Nanobody design against glycine cleavage system protein H

The target is glycine cleavage system protein H from Bombilactobacillus.

Target sequence: MADKTEEQYFWQEKLDNQHIRLGLNSAGQDEVGEVSFVDFPDDLKEVQAGDPIVSVEGAKSVTELESPIAGHVAKVNVDLLDHPEKINNDNHNDNWVIELY

Starting nanobody, numbered sequentially like the target: QVQLVESGGGLVQPGGSLRLSCAASGFTIGEYIMNWYRQVPGQGLEWVTSIHPGDITRYADSVKGRFTVSRDNPKSTVSLQMNSLKPEDTGVYYCMAEKLYSPDDDHWGQGTQVTVSS

This is the structural model for those sequences.
Amino acid sequence: MADKTEEQYFWQEKLDNQHIRLGLNSAGQDEVGEVSFVDFPDDLKEVQAGDPIVSVEGAKSVTELESPIAGHVAKVNVDLLDHPEKINNDNHNDNWVIELY
Amino acid sequence: QVQLVESGGGLVQPGGSLRLSCAASGFTIGEYIMNWYRQVPGQGLEWVTSIHPGDITRYADSVKGRFTVSRDNPKSTVSLQMNSLKPEDTGVYYCMAEKLYSPDDDHWGQGTQVTVSS
Repeated sequence: MADKTEEQYFWQEKLDNQHIRLGLNSAGQDEVGEVSFVDFPDDLKEVQAGDPIVSVEGAKSVTELESPIAGHVAKVNVDLLDHPEKINNDNHNDNWVIELY
Repeated sequence: QVQLVESGGGLVQPGGSLRLSCAASGFTIGEYIMNWYRQVPGQGLEWVTSIHPGDITRYADSVKGRFTVSRDNPKSTVSLQMNSLKPEDTGVYYCMAEKLYSPDDDHWGQGTQVTVSS
């Protein structure tokens, strides 16, 4: 079940191939603050609204972010594993988290 | 080594049909998103259709209802049945395999020409 707060924190973008990308909008970025570590749950194949899709870590806490929508997982943004700071930038090609279909 | 080879293109009159085939080797197609793209003369590369694991299909609005994608995992083939063809469907059709869970490792075929003309 989707938390209304989680929908508040994500942008959603329908791609030309009708996949949907999710990433943190400015409100979500403010909520998590400066991120130093990103990790994805093991075995992400299909998610329901409210399922964890990414964990982010700042200086003092770990935040587990949950999907605002259901879908089958096509990809996660593995570049965030090596470059977690990109989750905080404005470019949707950099800051996306998961791609659903 | 991974390879995709398209076939079945040709010349057809408006309203006609063609069936394209994509033969895959070197990987298991059932674990990939298999796509058809086309290069229309004077335009960019256009997504046409996808078939995902579990046979979930998606179609561009321009082809919905006229084209049907399918796959035969044991034979490592993907097919595109194209009905009610229009001149604007003319182009080079490419099969593309997209690996799940990673943005890398897309594989493209060399394409097959489809020409719809009276």

All structures and outcomes here are computed, and none has been measured in the laboratory.

The first variant is K99R, at a binder CDR3 position that makes no steady contact with the target. The ranking is essentially unchanged, so K99 stays. Arginine finds no partner either, which probably explains why exchanging the positive side chains matters so little.

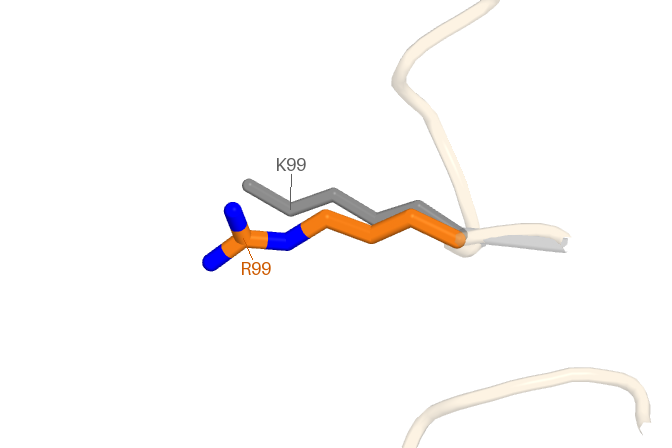
K99R, with no target residue close enough to draw; close-ups show old side chains in gray, new ones in orange and target residues in blue. These views use one predicted model apiece and draw its polar contacts as dashes; the text follows the consensus of the predictions, so the two can differ.

I56L+E98I+Y101G alters CDR2 and CDR3. The binder's I56 lies against target H72 and Y101, and its E98 forms a salt bridge with target K75. Its own Y101 touches target K45 and V73 and pairs backbones with A74. The variant ranks far lower and is dropped. No reliable binding pose emerges, plausibly because a charge pair and an aromatic ring disappear together.

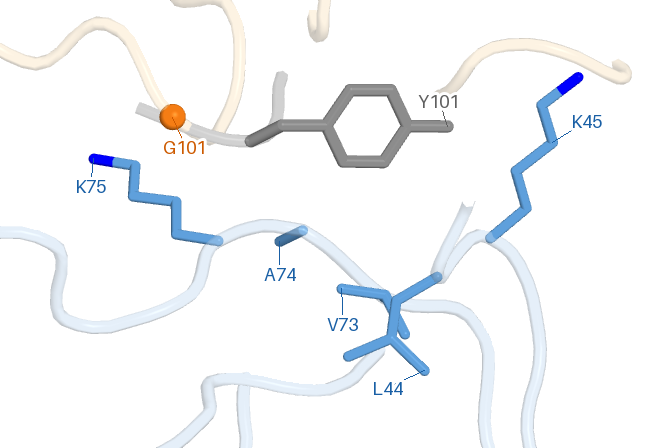
Y101G, overlaid on the earlier pose, with target K45, V73 and A74.

E98N+K99M+Y101D replaces the binder's partner for K75, the free lysine and the backbone-paired tyrosine. The predicted effect is negative, and the working design stands. None of the new residues holds a steady contact, and binder P103 leaves target V78, although binder I33 now rests on A74. Loss of the salt bridge and backbone pairing is a likely cause.

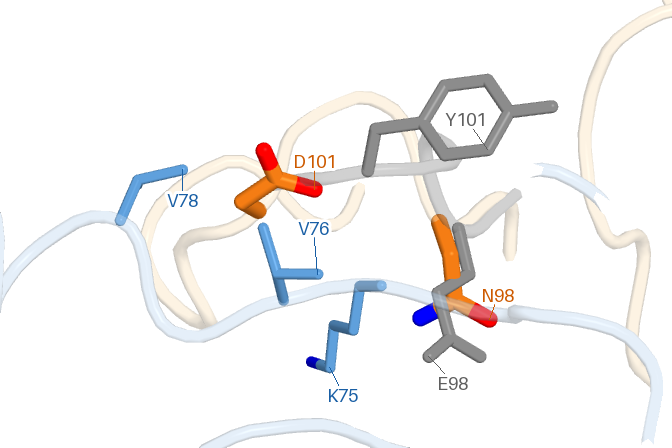
Y101D and E98N, with the old binder overlaid on the new pose, near target K75, V76 and V78.

In I33Y+Y59D+S102N, the original CDR1 isoleucine grazes target H19 and A74, the CDR2 tyrosine hydrogen-bonds through its backbone to Q18, and the CDR3 serine brushes K75. The calculation strongly disfavors the set, which is discarded. Y33 settles on A74, D59 keeps the backbone bond, N102 has no steady contact, and binder Y101 gains contacts with target L44 and V76. These changes do not explain the drop.

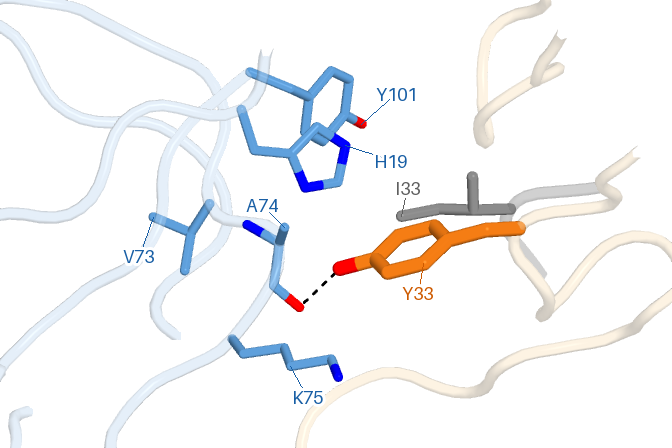
I33Y with target H19, V73, A74 and K75.

Y101R exchanges the binder ring that touches target K45 and V73. The variant ranks about level, and tyrosine is retained. Arginine preserves the backbone pairing with A74, lies along V73 and hydrogen-bonds to its backbone. This suggests that a long side chain can stand in for the ring if the pairing survives.

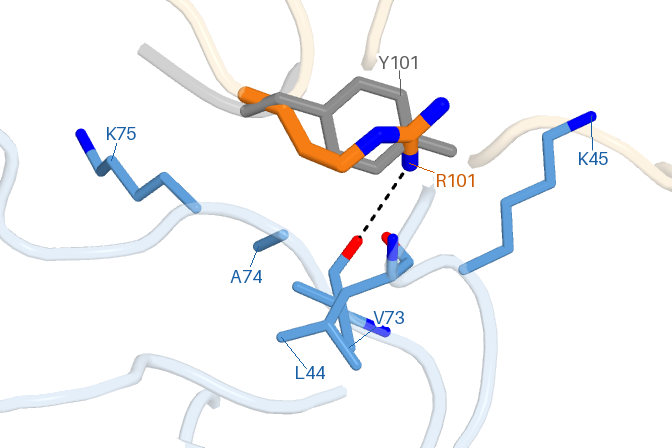
Y101R with target K45, V73 and A74.

H52Y+E98K+Y101S involves the binder's CDR2 histidine, which hydrogen-bonds to target H19 and leans on target Y101, plus the CDR3 residues contacting K75 and V73. The modelled interaction gets much weaker, and the set is rejected. The binder has no dependable pose. A lysine facing target K75 could be repelled, but any of the replacements may contribute.

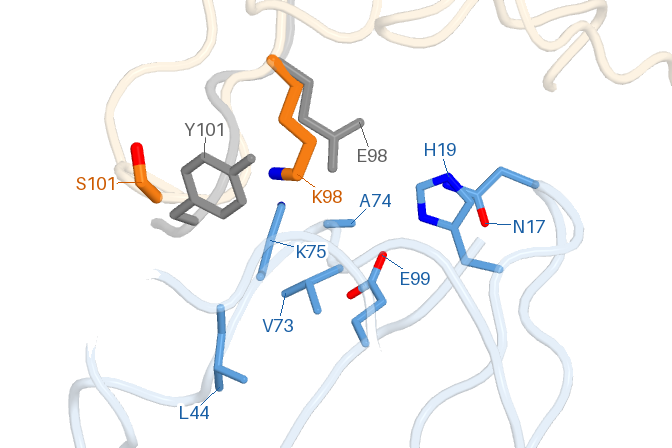
Y101S and E98K, overlaid on the earlier pose, with target V73, A74, K75 and E99.

S102I replaces the CDR3 serine that only skims target K75. It is predicted to boost binding and enters the working design. Isoleucine packs against target V78, while binder Y101 now reaches D43 and L44 and hydrogen-bonds to the backbone of P41. Hydrophobic contact with the valine probably helps seat the loop.

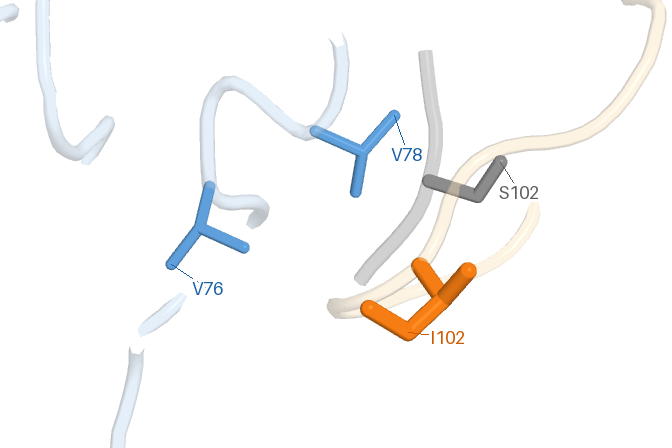
S102I with target V76 and V78.

P53Y+Y59W+K99G changes a CDR2 proline that grazes target Y101, the residue backbone-bonded to Q18, and a lysine now just touching A74. It ranks much lower and is set aside. Y53 packs on target A74 and bonds to its backbone, W59 keeps the Q18 bond, and G99 grazes K75. Binder L100 loses A74, and binder Y101 moves from P41 and D43 toward V78. The new tyrosine may displace CDR3, and glycine may loosen it.

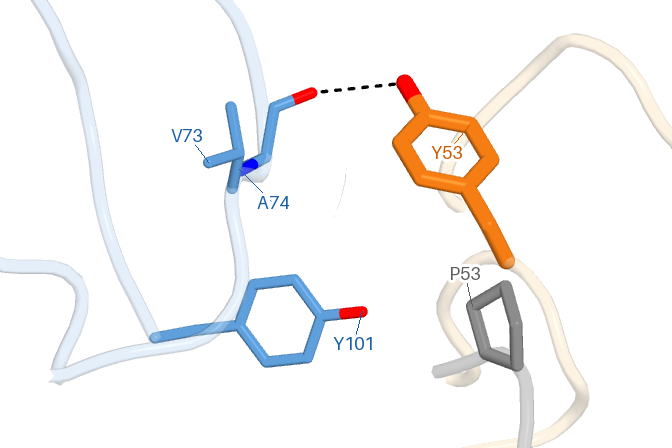
P53Y with target V73, A74 and Y101.

I56V shortens the CDR2 side chain that spans target H72 and Y101. The modelled interaction gets weaker, so isoleucine remains. Valine still meets the tyrosine but loses H72, apparently because it is a carbon too short to cover both rings.

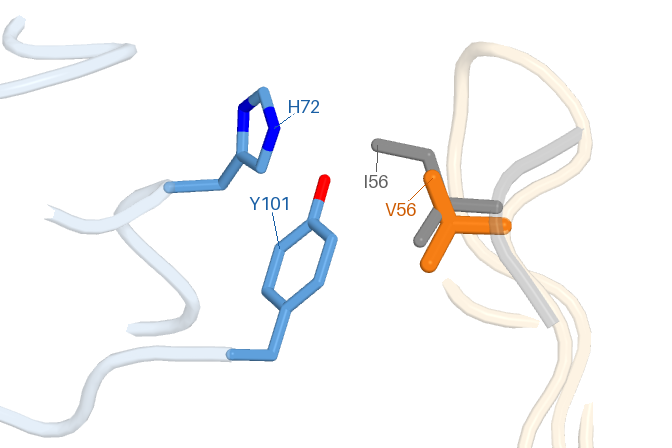
I56V with target H72 and Y101.

I33Y+Y101E+I102A alters the binder's light contact with H19 and A74, its tyrosine lying across P41, D43, L44, V73 and V76, and its isoleucine on V78. The predicted effect is strongly negative, and nothing is kept. The calculation finds no convincing pose. CDR3 gives up much hydrophobic surface, and glutamate may sit poorly near target D42 and D43.

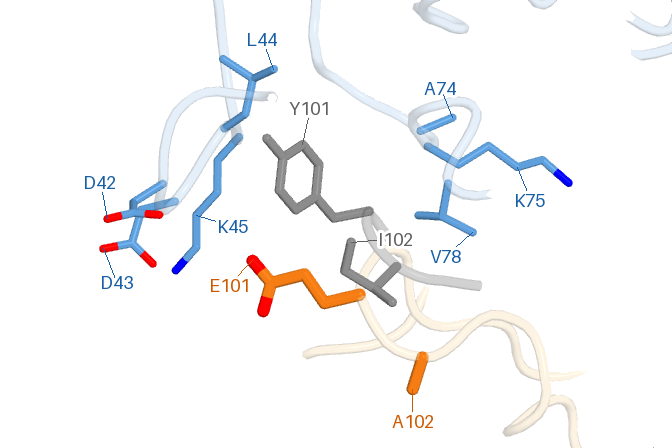
Y101E and I102A with target D42, D43, L44 and V78.

In I29F+G54D+R58L, the CDR1 isoleucine and CDR2 glycine start without steady contacts, while the CDR2 arginine brushes target N17, Q18 and Y101. The calculation favors this variant, which becomes the working design. D54 touches and hydrogen-bonds to target Y101, L58 makes light contacts, and F29 makes no steady ones. Binder Y101 returns to K45, leaving P41, D43 and L44. The added bond from D54 is a plausible source of the gain, though no variant isolates it.

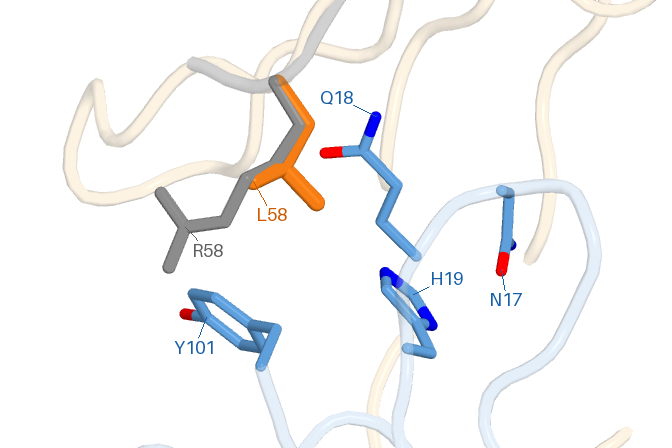
R58L with target N17, Q18, H19 and Y101.

Y59G+E98D+D106E removes the side chain from the residue bonded to target Q18, shortens the acid paired with K75, and lengthens a CDR3 acid with no steady contact. It ranks higher and is carried forward whole. G59 keeps the backbone bond, and E106 stays free. D98 retains the salt bridge and is no longer close to the like charge of target E99, while the backbones of binder K99 and I102 now hydrogen-bond to K75. The shorter acid may let the loop gather around that lysine, although credit belongs to the set.

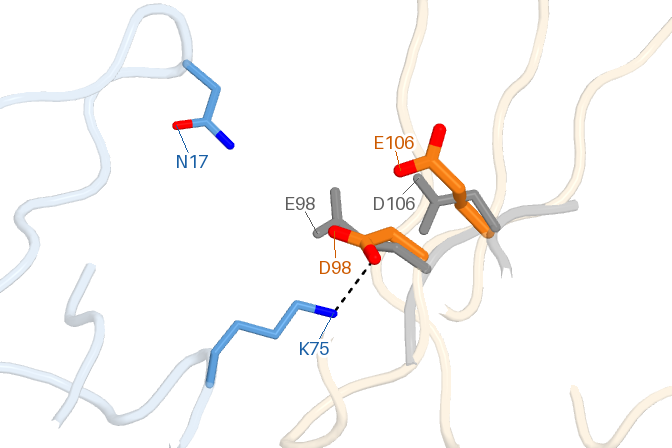
E98D and D106E with target N17 and K75.

H52Y+K99N+I102R replaces the binder histidine bonded to target H19 and both residues whose backbones engage K75. It is predicted to diminish binding sharply and is not adopted. No pose can be assigned with confidence. Tyrosine may fit poorly beside H19, and arginine brings positive charge near K75, but their effects cannot be separated.

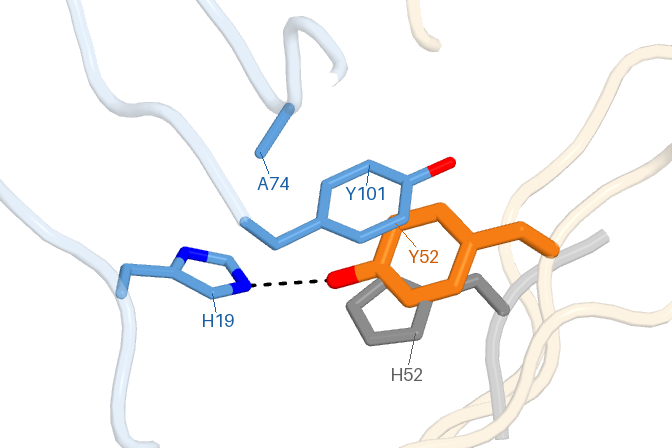
H52Y with target H19, A74 and Y101.

G59S adds a small side chain where the binder's backbone meets target Q18. The predicted effect is neutral, and glycine stays. Serine makes the same bond, as expected for a contact that needs only the main chain.

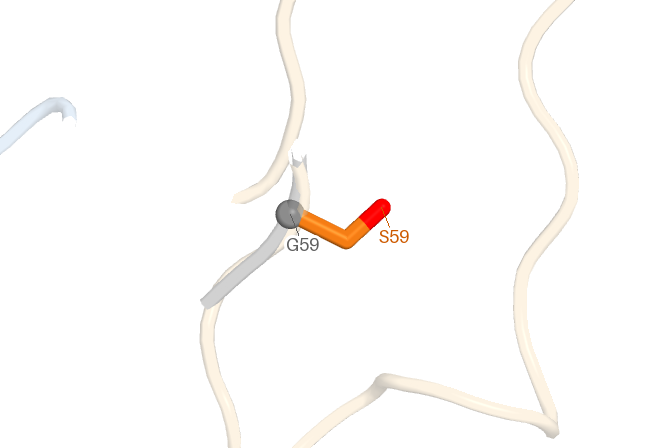
G59S, with no target residue close enough to draw.

P103Y replaces the CDR3 proline that now rests on target W96. The calculation disfavors it, so the working design keeps proline. Tyrosine loses W96 and merely brushes K75. Proline likely supplies both a compact surface for the tryptophan and a restraint on the loop.

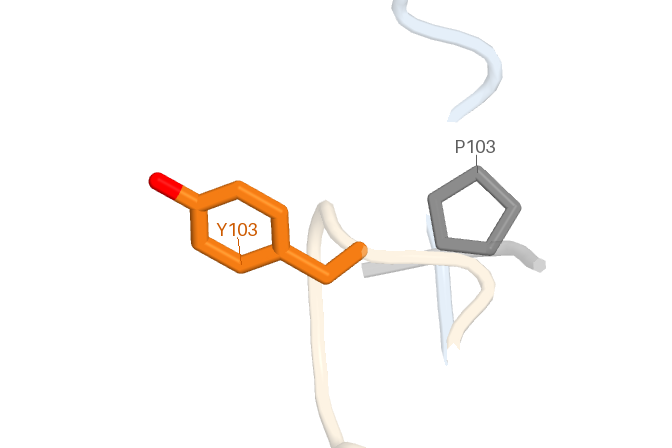
P103Y, with the old binder overlaid on the new pose and no target residue close enough to draw.

H52W+G59N+K99Y changes binder residues that hydrogen-bond to target H19, Q18 and K75, respectively. The variant ranks far lower and is abandoned. Its placement on the target is uncertain. Tryptophan may be too bulky for the histidine's site, though the other replacements could share responsibility.

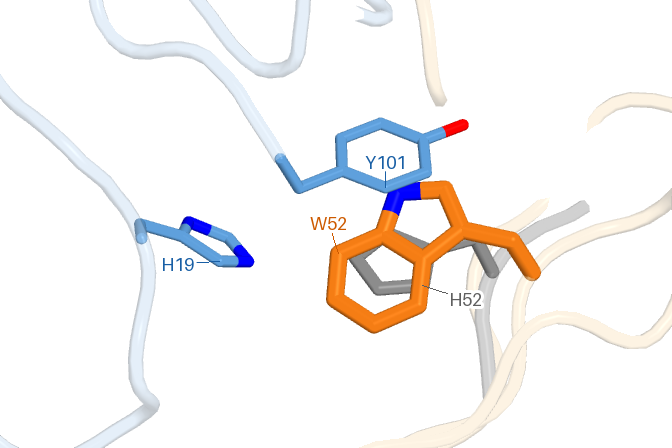
H52W with target H19 and Y101.

H52Q alone replaces the binder ring that bonds to target H19 and lies against target Y101. The modelled interaction weakens greatly, and histidine is kept. Glutamine still touches the tyrosine but loses the H19 bond. Binder D54 also lets go of target Y101, and L58 loses its packing on Q18. Histidine's rigid, polar ring therefore seems to position the surrounding CDR2 residues.

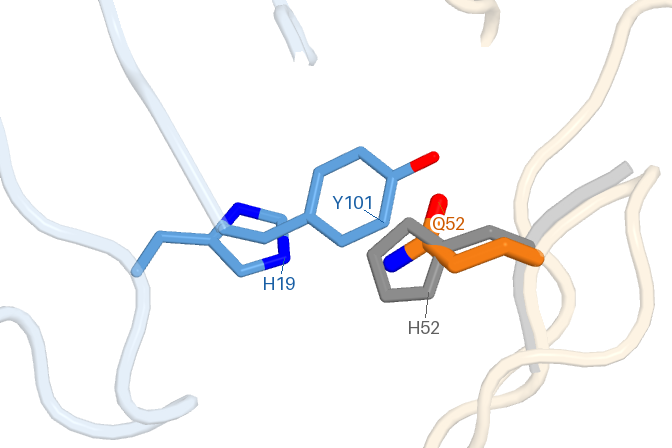
H52Q with target H19 and Y101.

The best design overall carries I29F+G54D+R58L+Y59G+E98D+S102I+D106E. It ranks far higher than the start, and its interface is predicted with confidence.

Final sequence: QVQLVESGGGLVQPGGSLRLSCAASGFTFGEYIMNWYRQVPGQGLEWVTSIHPDDITLGADSVKGRFTVSRDNPKSTVSLQMNSLKPEDTGVYYCMADKLYIPDDEHWGQGTQVTVSS

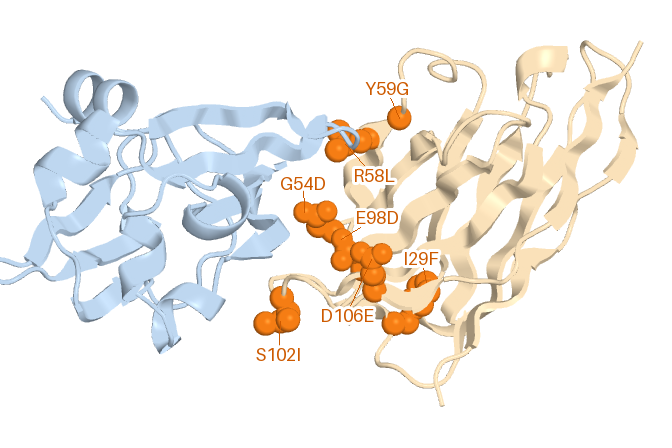
The final complex, with the target pale blue, the binder pale orange and side chains that differ from the start as orange spheres.

The predictions favor a binder that holds neighboring patches of this target with CDR2 and CDR3. In CDR2, they favor histidine at 52 for target H19 and isoleucine at 56 to span target H72 and Y101. D54, adopted within a set, adds a hydrogen bond to that tyrosine. Framework W47 covers target N17 and Q18, with L58 also on Q18. Position 59 works through its backbone, and glycine or serine suffices.

In CDR3, the predictions favor an acid at 98 facing target K75, leucine at 100 on A74, and a long residue at 101 that preserves backbone pairing with A74. Isoleucine is preferred to serine at 102, and proline to tyrosine at 103, beside target W96. They argue against replacing binder H52, shortening I56 or changing P103 to tyrosine. Removing the acid at 98 and placing small or acidic residues at 101 also look unfavorable, though that evidence comes only from combined replacements.